Designing a nanobody against a PRC-barrel domain protein

The target is a PRC-barrel domain-containing protein from Myxococcota: MKQTSESLRGRTVIGSDGRLIGDITQLVIDDITWRIEAINVKLRKDVATHIGAGWSVFHAATVEIPTSKVQSVGDAVILAMTVDDLRQVLPDVTGPEPAVPLP

The starting nanobody, numbered sequentially along its chain: QVKLQQSGGGLVQPGGSLRLSCAASESGLRRFNMGWYRQAPGNQRELVATIYPGGETDYADSVKGRFTISRDNAKNTVYLQMNNLEPGDTAVYYCNLLLLSISGRFKNYWGQGTQVTVSS

Folding the sequences together gives this model.
């Protein structure tokens, strides 16, 4: 099935657990092979918070997800991962670090 | 480690404008979530504005219509244009560059902060 980049932009992304993850915002293309390497997914606020954004950085964040983790493409894009799987592989980036101390 | 050089802060009267800059030593800002945060004395650091890899922007309600985030990928720089400043905007402003990927290591860089003071 052929898709256009515009038809995929804004497409809902759902985990294998049935949870809404976010929406596609961009396709990441390898400019040597011209293959689509990843999708950029803007996370829902609740998912970003659950993954470990806490009080700080991730009210809404975009995550690169390789196309090898896409299970199916239909009305929604289904990942071969749950939200808990995403949490386990993404680092906890809560809290901004202070400025680098001067010597 | 990537260095972030912040500039553009200072003292301004209410109703005035400032433009904050954050220049990165690393190219490829198109992949980063980029944001401006601020922290006033006694308060938690709060998100002010975000620009996503796809170019979409998002703002805190308190600054909508007054602040604009933008980027110049050729100069590896992110900006915050701040108009119609209020005393409540007084804070130290920090820029942040964040790359999240499930197939690689994350990158999370913070600037050292720049003071913005709005006083009558």
């Amino acid at each position: 099935m052929k898709q256009t980049s515009e038809s995929l932009r804004g497409r809902t992304v759902i985990g294998s657990d049935g949870r809404l993850i976010g929406d596609i915002t961009q396709l990441v293309i390898d400019d040597i092979t011209w293959r689509i390497e990843a999708i950029n997914v803007k996370l829902r606020k609740d998912v970003a918070t659950h993954i470990g954004a806490g009080w700080s950085v991730f009210h809404a964040a975009t995550v690169e997800i390789p196309t090898s983790k896409v299970q199916s493409v239909g009305d929604a894009v289904i990942l071969a991962m749950t939200v808990d799987d995403l949490r386990q592989v993404l680092p906890d980036v809560t809290g901004p670090e202070p400025a680098v101390p001067l010597p | 480690q990537v260095k972030l050089q912040q500039s553009g802060g200072g003292l301004v009267q209410p109703g005035g404008s400032l433009r904050l800059s954050c220049a990165a030593s690393e190219s490829g800002l198109r992949r980063f979530n980029m944001g401006w945060y601020r922290q006033a004395p006694g308060n938690q650091r709060e998100l002010v504005a975000t620009i996503y890899p796809g170019g979409e922007t998002d703002y805190a309600d308190s600054v909508k219509g007054r602040f604009t985030i933008s980027r110049d990928n050729a100069k590896n720089t992110v900006y915050l244009q701040m108009n119609n400043l209020e005393p409540g905007d007084t804070a130290v402003y920090y820029c942040n560059l964040l790359l999240l990927s499930i197939s690689g290591r994350f990158k999370n860089y913070w600037g050292q902060g720049t003071q913005v003071t709005v006083s009558s």

All structures and changes in binding described here are computed, not measured.

Step 1. Q: Binder Ile102, in CDR3, hydrogen-bonds backbone to backbone with target Glu64 and nestles among Ile65, Pro66, Lys69, Met81, Leu86, Val89 and Leu90. Is the Ile102 to His variant a tighter or looser binder? A: Predicted to be much looser, with no reliable placement on the target. A polar ring probably suits this largely hydrophobic pocket poorly.

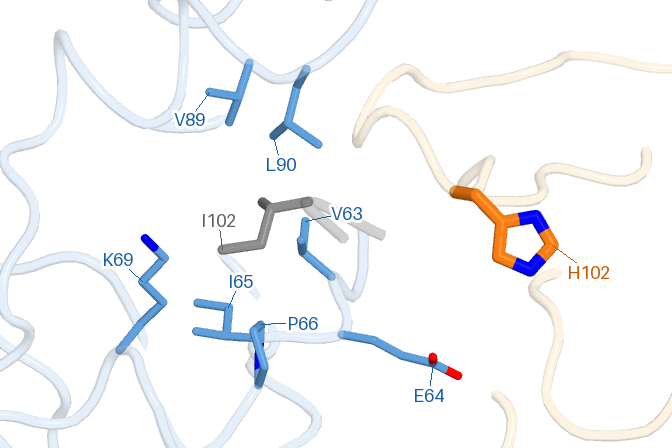
Ile102 to His overlaid on the earlier pose near target Ile65, Pro66 and Val89, with the old side chain gray, the new one orange and target residues blue. These views use one predicted model apiece and draw its polar contacts as dashes; the text follows the consensus of the predictions, so the two can differ.

Step 2. Q: Binder Leu100, in CDR3, rests on target Val63 and also pairs its backbone with Glu64. Would Leu100 to Ser make a stronger or weaker binder? A: Far weaker, by prediction, and the binding arrangement becomes uncertain. Serine could make the same backbone bond, so the hydrophobic side chain is probably what is missed.

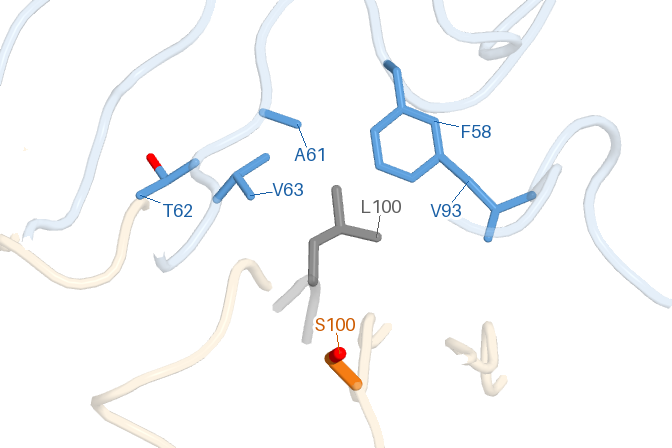
Leu100 to Ser overlaid on the earlier pose, near target Phe58, Val63 and Val93.

Step 3. Q: Binder Gly54, in CDR2, only grazes target Gln26. Is Gly54 to Asn an upgrade or a downgrade? A: A predicted upgrade. Asn54 lies against target Thr25 and Gln26, apparently filling space beside a polar surface. This variant becomes the baseline, the design on which further substitutions are made.

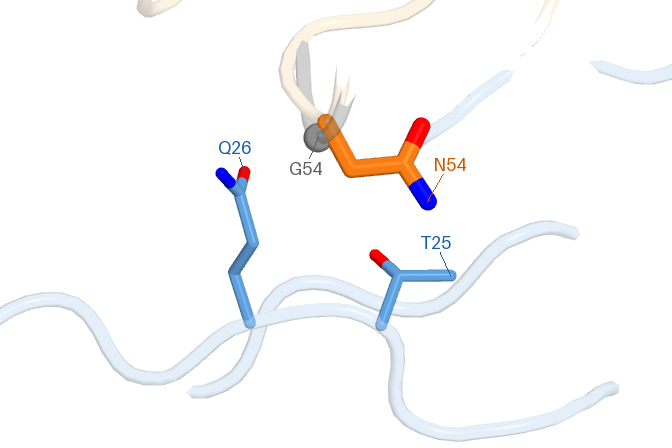
Gly54 to Asn beside target Thr25 and Gln26.

Step 4. Q: In CDR3, Ile102 fills the pocket by target Ile65, and Phe106 touches target Pro91. Do Ile102 to Val and Phe106 to Ala tighten or loosen binding? A: They are predicted to tighten it, and both are kept. Val102 retains the Glu64 backbone bond and contact with target Ile65, Pro66 and Met81. Ala106 still reaches Pro91, and binder Asn108 now meets target Val93. Smaller hydrophobic groups may let the loop settle better, though neither substitution can be credited alone.

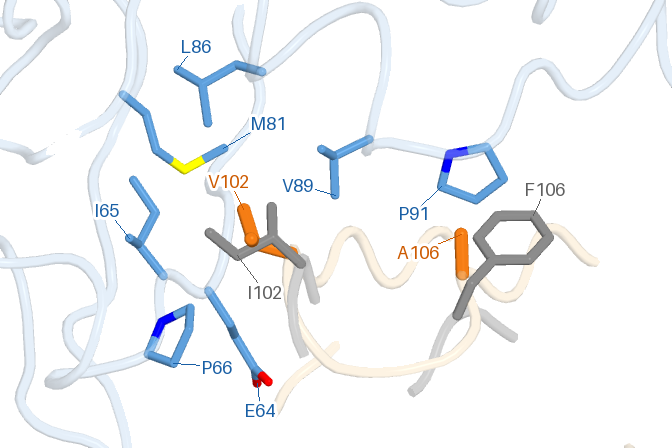
Ile102 to Val and Phe106 to Ala, with target Ile65, Pro66, Met81 and Pro91.

Step 5. Q: In CDR3, Ser101 brushes target Glu64 and Leu90, while Asn108 leans on Val93. With Ser101 to Gly and Asn108 to Gly, is binding stronger or weaker? A: Much weaker in the model, which finds no dependable complex. The glycines remove side-chain contact and may make the loop too flexible.

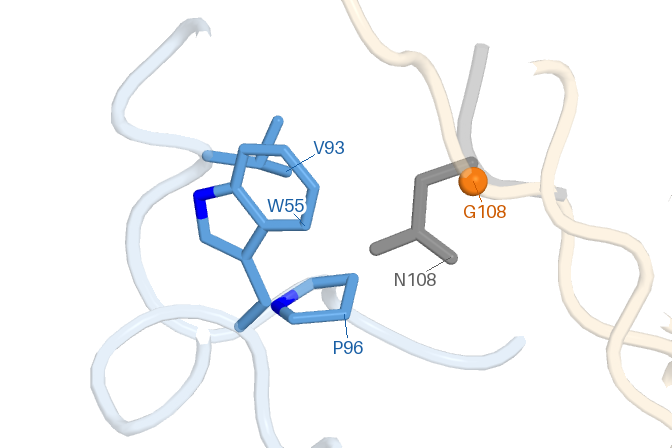
Asn108 to Gly overlaid on the earlier pose, near target Trp55, Val93 and Pro96.

Step 6. Q: Neither Met34 in CDR1 nor Gly104 in CDR3 holds a lasting contact with the target. Are Met34 to Ser and Gly104 to Ser an upgrade or a downgrade? A: A computed upgrade, and both join the baseline. Neither serine engages the target, and binder Arg45 and Ala106 let go of target Pro98 and Pro91, respectively. The contacts do not explain the gain.

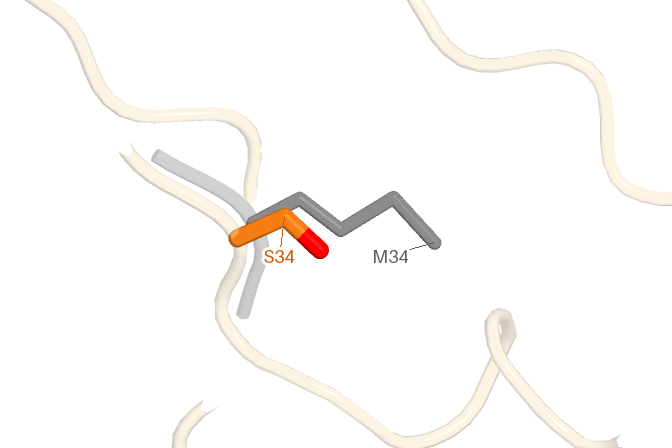
Met34 to Ser, with no target residue close enough to be drawn.

Step 7. Q: Binder Pro53, in CDR2, sits against target Thr62. Is the Pro53 to Ile variant tighter or looser? A: Predicted to be far looser. Ile53 still meets Thr62, but the nanobody moves, breaking the salt bridge from its Arg31 to target Glu64 and the contact from its Asn54 to Gln26. Proline's rigid ring may hold CDR2 in shape.

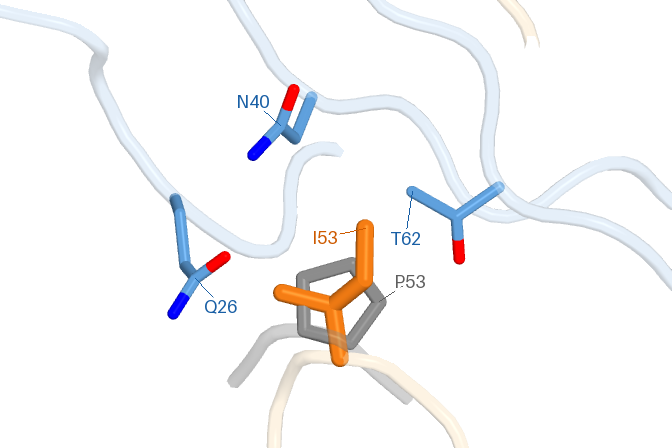
Pro53 to Ile, with target Gln26, Asn40 and Thr62.

Step 8. Q: Binder Pro53 touches target Thr62, and binder Ser101 now lies against Glu64. Would Pro53 to Val with Ser101 to Thr be stronger or weaker? A: Much weaker, as modelled. Val53 stays on Thr62, but Thr101 only skims target Val63, Glu64 and Leu90. The binder repositions, its Arg45 and Ala106 reaching target Pro96 and Pro91. Losing the proline is a likely cause, as in step 7, though Thr101 may contribute.

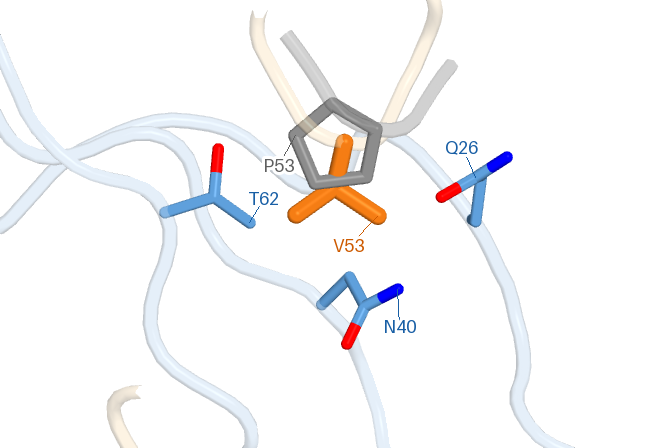
Pro53 to Val, with target Gln26, Asn40 and Thr62.

Step 9. Q: In CDR3, Leu100 covers target Val63, and Ser103 lightly touches Pro66. Are Leu100 to Asn and Ser103 to Leu an upgrade or a downgrade? A: A predicted downgrade. Asn100 keeps the Glu64 backbone bond and meets target Val63 and Leu90, while Leu103 reaches Glu37, Ala38 and Pro66. The binder shifts, and its Asn33 leaves target Ala61. The added contacts may not repay the cost of putting a polar amide against hydrophobic residues.

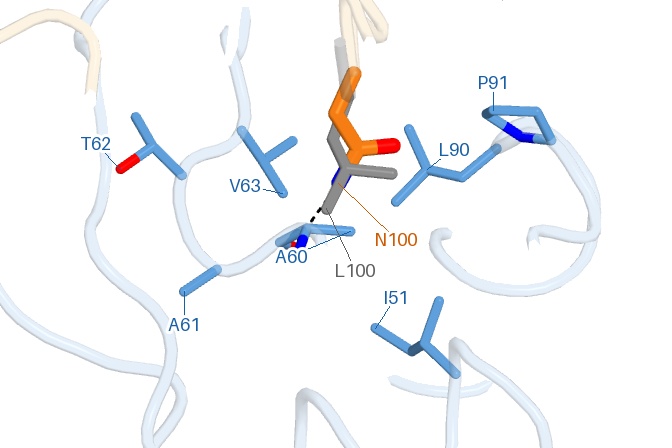
Leu100 to Asn, with target Thr62, Val63 and Leu90.

Step 10. Q: Asp58 in CDR2 forms a salt bridge with target Lys42, while in CDR3 Arg105 grazes target Asp92 and Asn108 touches Val93. Do Asp58 to Glu, Arg105 to Thr and Asn108 to Glu give tighter or looser binding? A: Tighter, by prediction, and all three enter the baseline. Glu58 preserves the salt bridge, Thr105 makes no lasting contact, and Glu108 adds a hydrogen bond to target His59 while staying on Val93. Binder Tyr37 gains a hydrogen bond to the target's Phe58 backbone, binder Leu47 moves from His59 to Phe58, and binder Leu98 meets His59. A better grip on this target loop plausibly explains the joint gain.

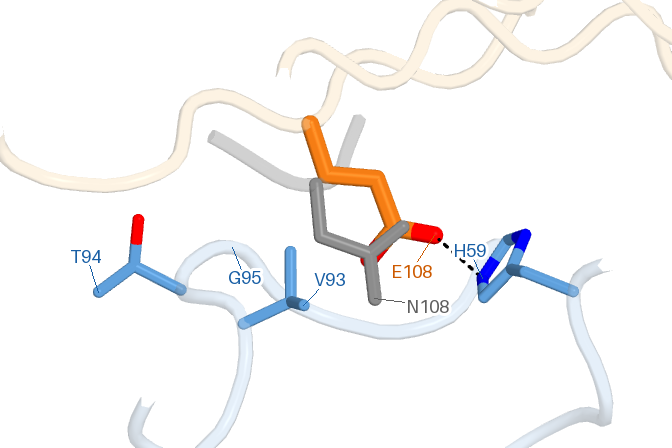
Asn108 to Glu, with target His59, Val93 and Thr94.

Step 11. Q: Tyr52 in CDR2 lies across target Lys42, Ala60 and Ala61. In CDR3, Asn96 brushes target His59, and Ser103 now rests on Pro66. Would Tyr52 to Arg, Asn96 to Tyr and Ser103 to Glu be stronger or weaker? A: Far weaker in the prediction. Arg52 hydrogen-bonds to the Ala60 backbone but brings positive charge close to Lys42. Tyr96 meets target Val57, and Glu103 stays on Pro66. In the framework, Tyr37 loses its hydrogen bonds to target Phe58 and His59, and Arg45 leaves Val57. Both repulsion and these losses may contribute.

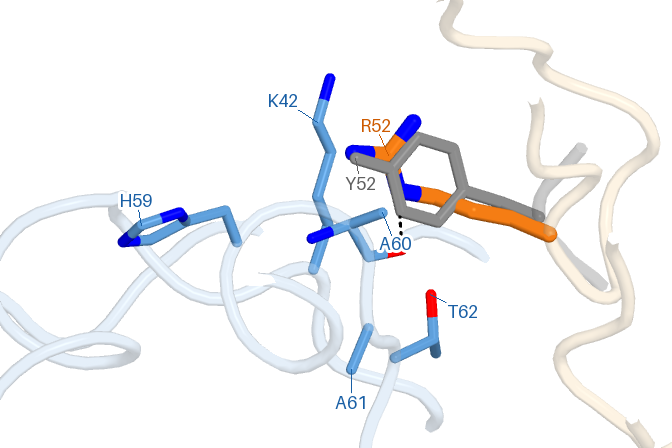
Tyr52 to Arg, with target Lys42, Ala60 and Ala61.

Step 12. Q: Arg31 in CDR1 pairs its charge with target Glu64, and binder Asn54 lies against Thr25 and Gln26. Are Arg31 to Ser and Asn54 to Gly an upgrade or a downgrade? A: A large predicted downgrade. Ser31 no longer holds the target, and Gly54 scarcely reaches Gln26. This undoes step 3, and the missing salt bridge probably adds to the loss.

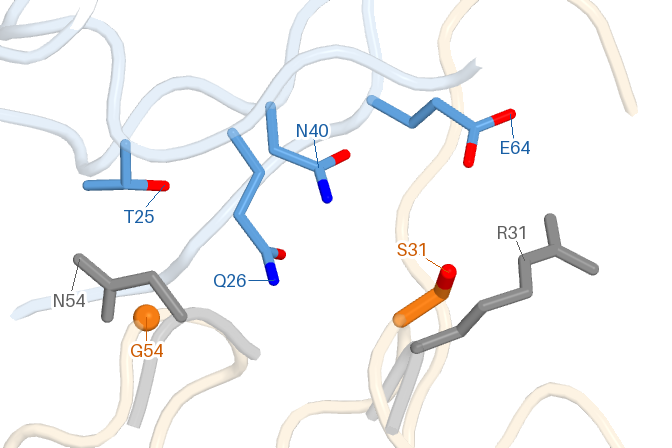
Asn54 to Gly and Arg31 to Ser, with target Thr25, Gln26 and Glu64.

Step 13. Q: Asn33 in CDR1 touches target Ala61 and Thr62 and hydrogen-bonds to the Thr62 backbone. Binder Leu100 now contacts target Trp55 as well as Val63. Is the variant with Asn33 to Ser and Leu100 to His tighter or looser? A: Computed to be much looser. Ser33 loses the hydrogen bond, and His100 keeps the Glu64 backbone bond but trades Trp55 and Val63 for Leu90 and Val93. The binder moves, and its Glu108 stops bonding to target His59. Serine may be too short and histidine too polar.

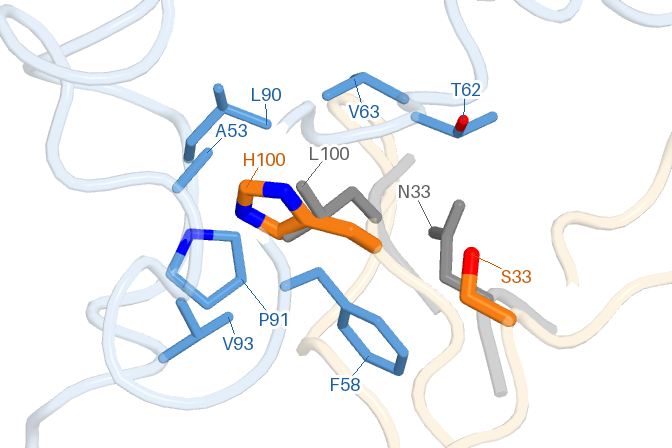
Leu100 to His and Asn33 to Ser, with target Thr62, Val63, Leu90 and Val93.

Step 14. Q: Binder Tyr52 spans target Lys42, Ala60 and Ala61. Would Tyr52 to Gln be stronger or weaker? A: Weaker, as predicted by the model. Gln52 keeps Lys42 and Ala60 and hydrogen-bonds to target Thr62, but leaves Ala61. Binder Tyr37 and Arg45 suffer the same losses as in step 11, suggesting that tyrosine at 52 helps seat the wider interface.

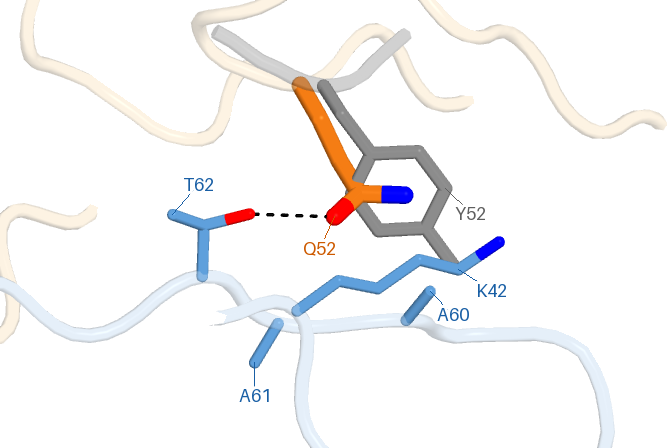
Tyr52 to Gln, with target Lys42, Ala60, Ala61 and Thr62.

Step 15. Q: Binder Asn33 bonds to target Thr62, binder Tyr52 covers Lys42, Ala60 and Ala61, and binder Ser103 touches Pro66. Are Asn33 to His, Tyr52 to His and Ser103 to Asn an upgrade or a downgrade? A: A steep downgrade in predicted binding. His33 preserves the old contacts, His52 bonds to the Ala60 backbone but leaves Lys42 and Ala61, and Asn103 only skims target Pro66 and Lys69. The binder settles differently, and its Tyr37 loses hold of target Val57, Phe58 and His59. Replacing Tyr52 may again be part of the cause.

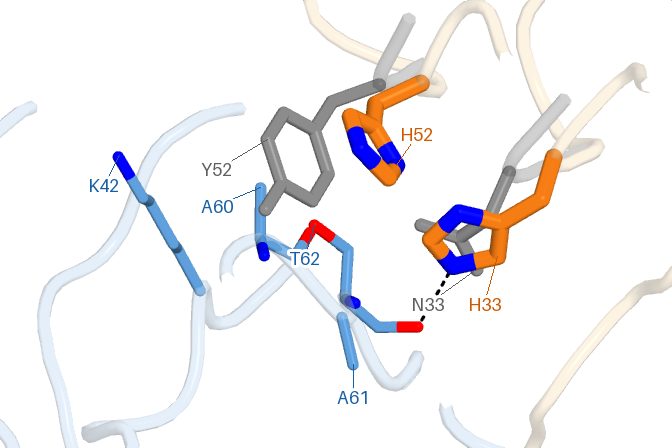
Asn33 to His and Tyr52 to His, with target Lys42, Ala60, Ala61 and Thr62.

Step 16. Q: Binder Asn54 touches target Thr25 and Gln26, binder Ala106 has no lasting contact, and binder Glu108 engages His59 and Val93. Do Asn54 to Gly, Ala106 to Pro and Glu108 to Asn tighten or loosen binding? A: They are expected to loosen it. Pro106 reaches target Pro91, but Gly54 hardly meets Gln26 and Asn108 lacks the His59 bond. Binder Tyr37, Arg45 and Leu98 also lose contacts along target Val57 to His59. These losses seem to outweigh the new contact.

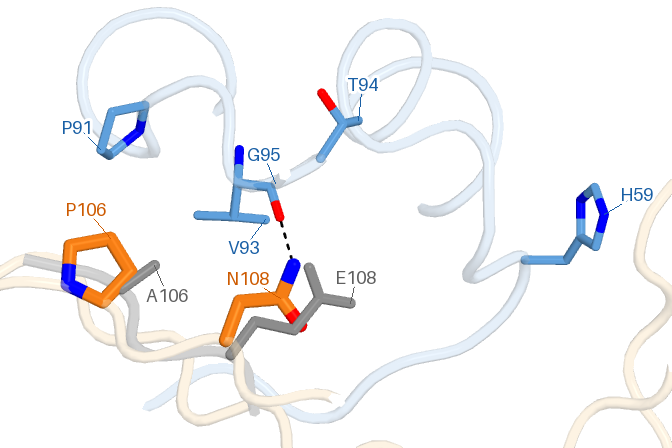
Glu108 to Asn and Ala106 to Pro, with target His59, Pro91 and Val93.

Step 17. Q: Binder Tyr52 lies on target Lys42, Ala60 and Ala61, and binder Ser103 on Pro66. Would Tyr52 to Phe with Ser103 to Ile be stronger or weaker? A: Predicted to be weaker. Both new residues keep the same partners, and binder Ser101 gains a hydrogen bond to target Glu64. Yet binder Tyr37 again loses its bonds to Phe58 and His59, and Arg45 leaves Val57. An aromatic ring alone may not suffice at 52, although Ile103 could share the blame.

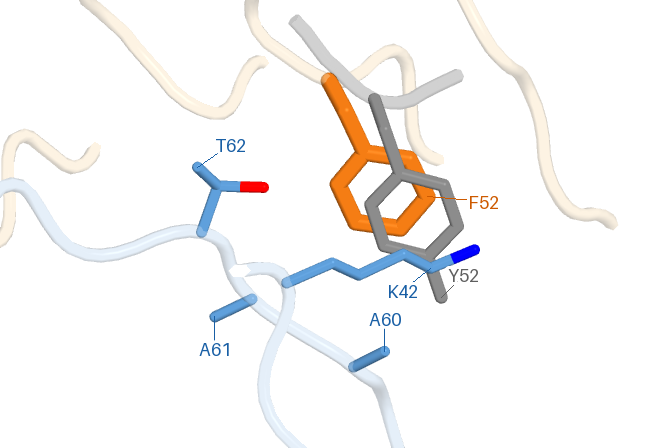
Tyr52 to Phe, with target Lys42, Ala60 and Ala61.

Step 18. Q: Binder Asn96 grazes target His59, while binder Val102 bonds to the Glu64 backbone and sits among Ile65, Pro66, Met81 and Val89. Are Asn96 to Tyr and Val102 to Ser an upgrade or a downgrade? A: A large computed downgrade, with no trustworthy bound arrangement. Serine probably leaves the hydrophobic pocket unsatisfied, though Tyr96 is never tested alone.

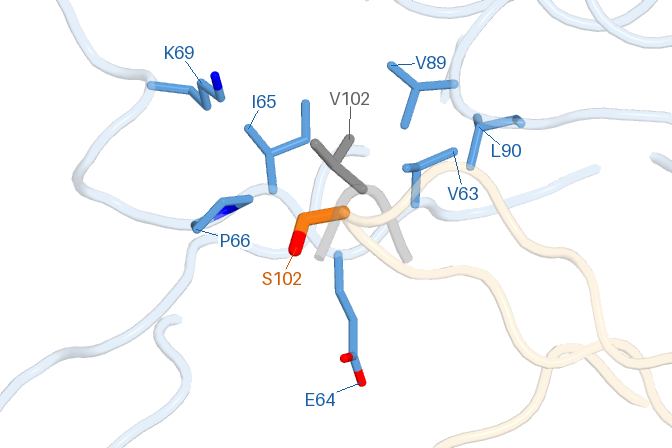
Val102 to Ser overlaid on the earlier pose, near target Ile65, Pro66 and Val89.

The best design is the baseline from step 10: QVKLQQSGGGLVQPGGSLRLSCAASESGLRRFNSGWYRQAPGNQRELVATIYPNGETEYADSVKGRFTISRDNAKNTVYLQMNNLEPGDTAVYYCNLLLLSVSSTAKEYWGQGTQVTVSS

It carries Met34 to Ser, Gly54 to Asn, Asp58 to Glu, Ile102 to Val, Gly104 to Ser, Arg105 to Thr, Phe106 to Ala and Asn108 to Glu. Its interface is modelled with confidence, and its predicted binding is far better than that of the starting nanobody.

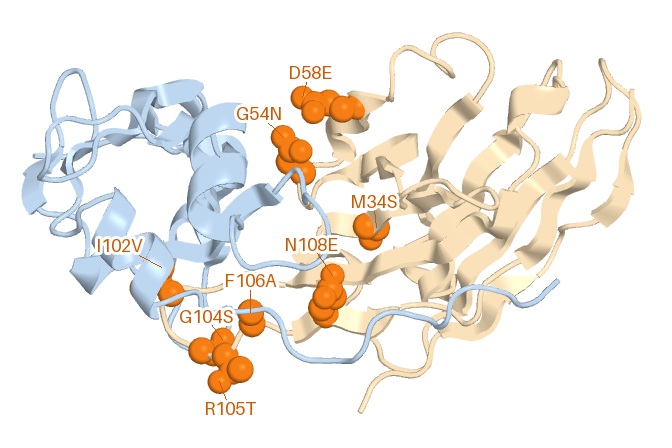
The final complex, with the target pale blue, the binder pale orange and side chains that differ from the start as orange spheres.

The predictions favor a binder whose CDR3 pairs backbone to backbone with target Glu64 and offers aliphatic side chains: leucine at 100 for target Trp55 and Val63, and valine or isoleucine at 102 for the pocket around Ile65, Pro66 and Met81. Around this core, they favor binder Arg31 opposite target Glu64, acidic residues at 56 and 58 opposite Lys42, Asn33 and Pro53 at Thr62, Tyr52 over Lys42, Ala60 and Ala61, and Asn54 against Thr25 and Gln26. The target loop from Val57 to His59 is best held by binder Glu108 and Leu98 together with framework Tyr37, Arg45, Leu47 and Trp110.

The predictions argue against polar residues at binder positions 100 and 102, replacing Tyr52 or Pro53, positive charge beside target Lys42, and glycine in place of contacting side chains, although several of these lessons rest on combined substitutions. New contacts seldom appear to help when they come with a displaced binder or a looser hold on that target loop.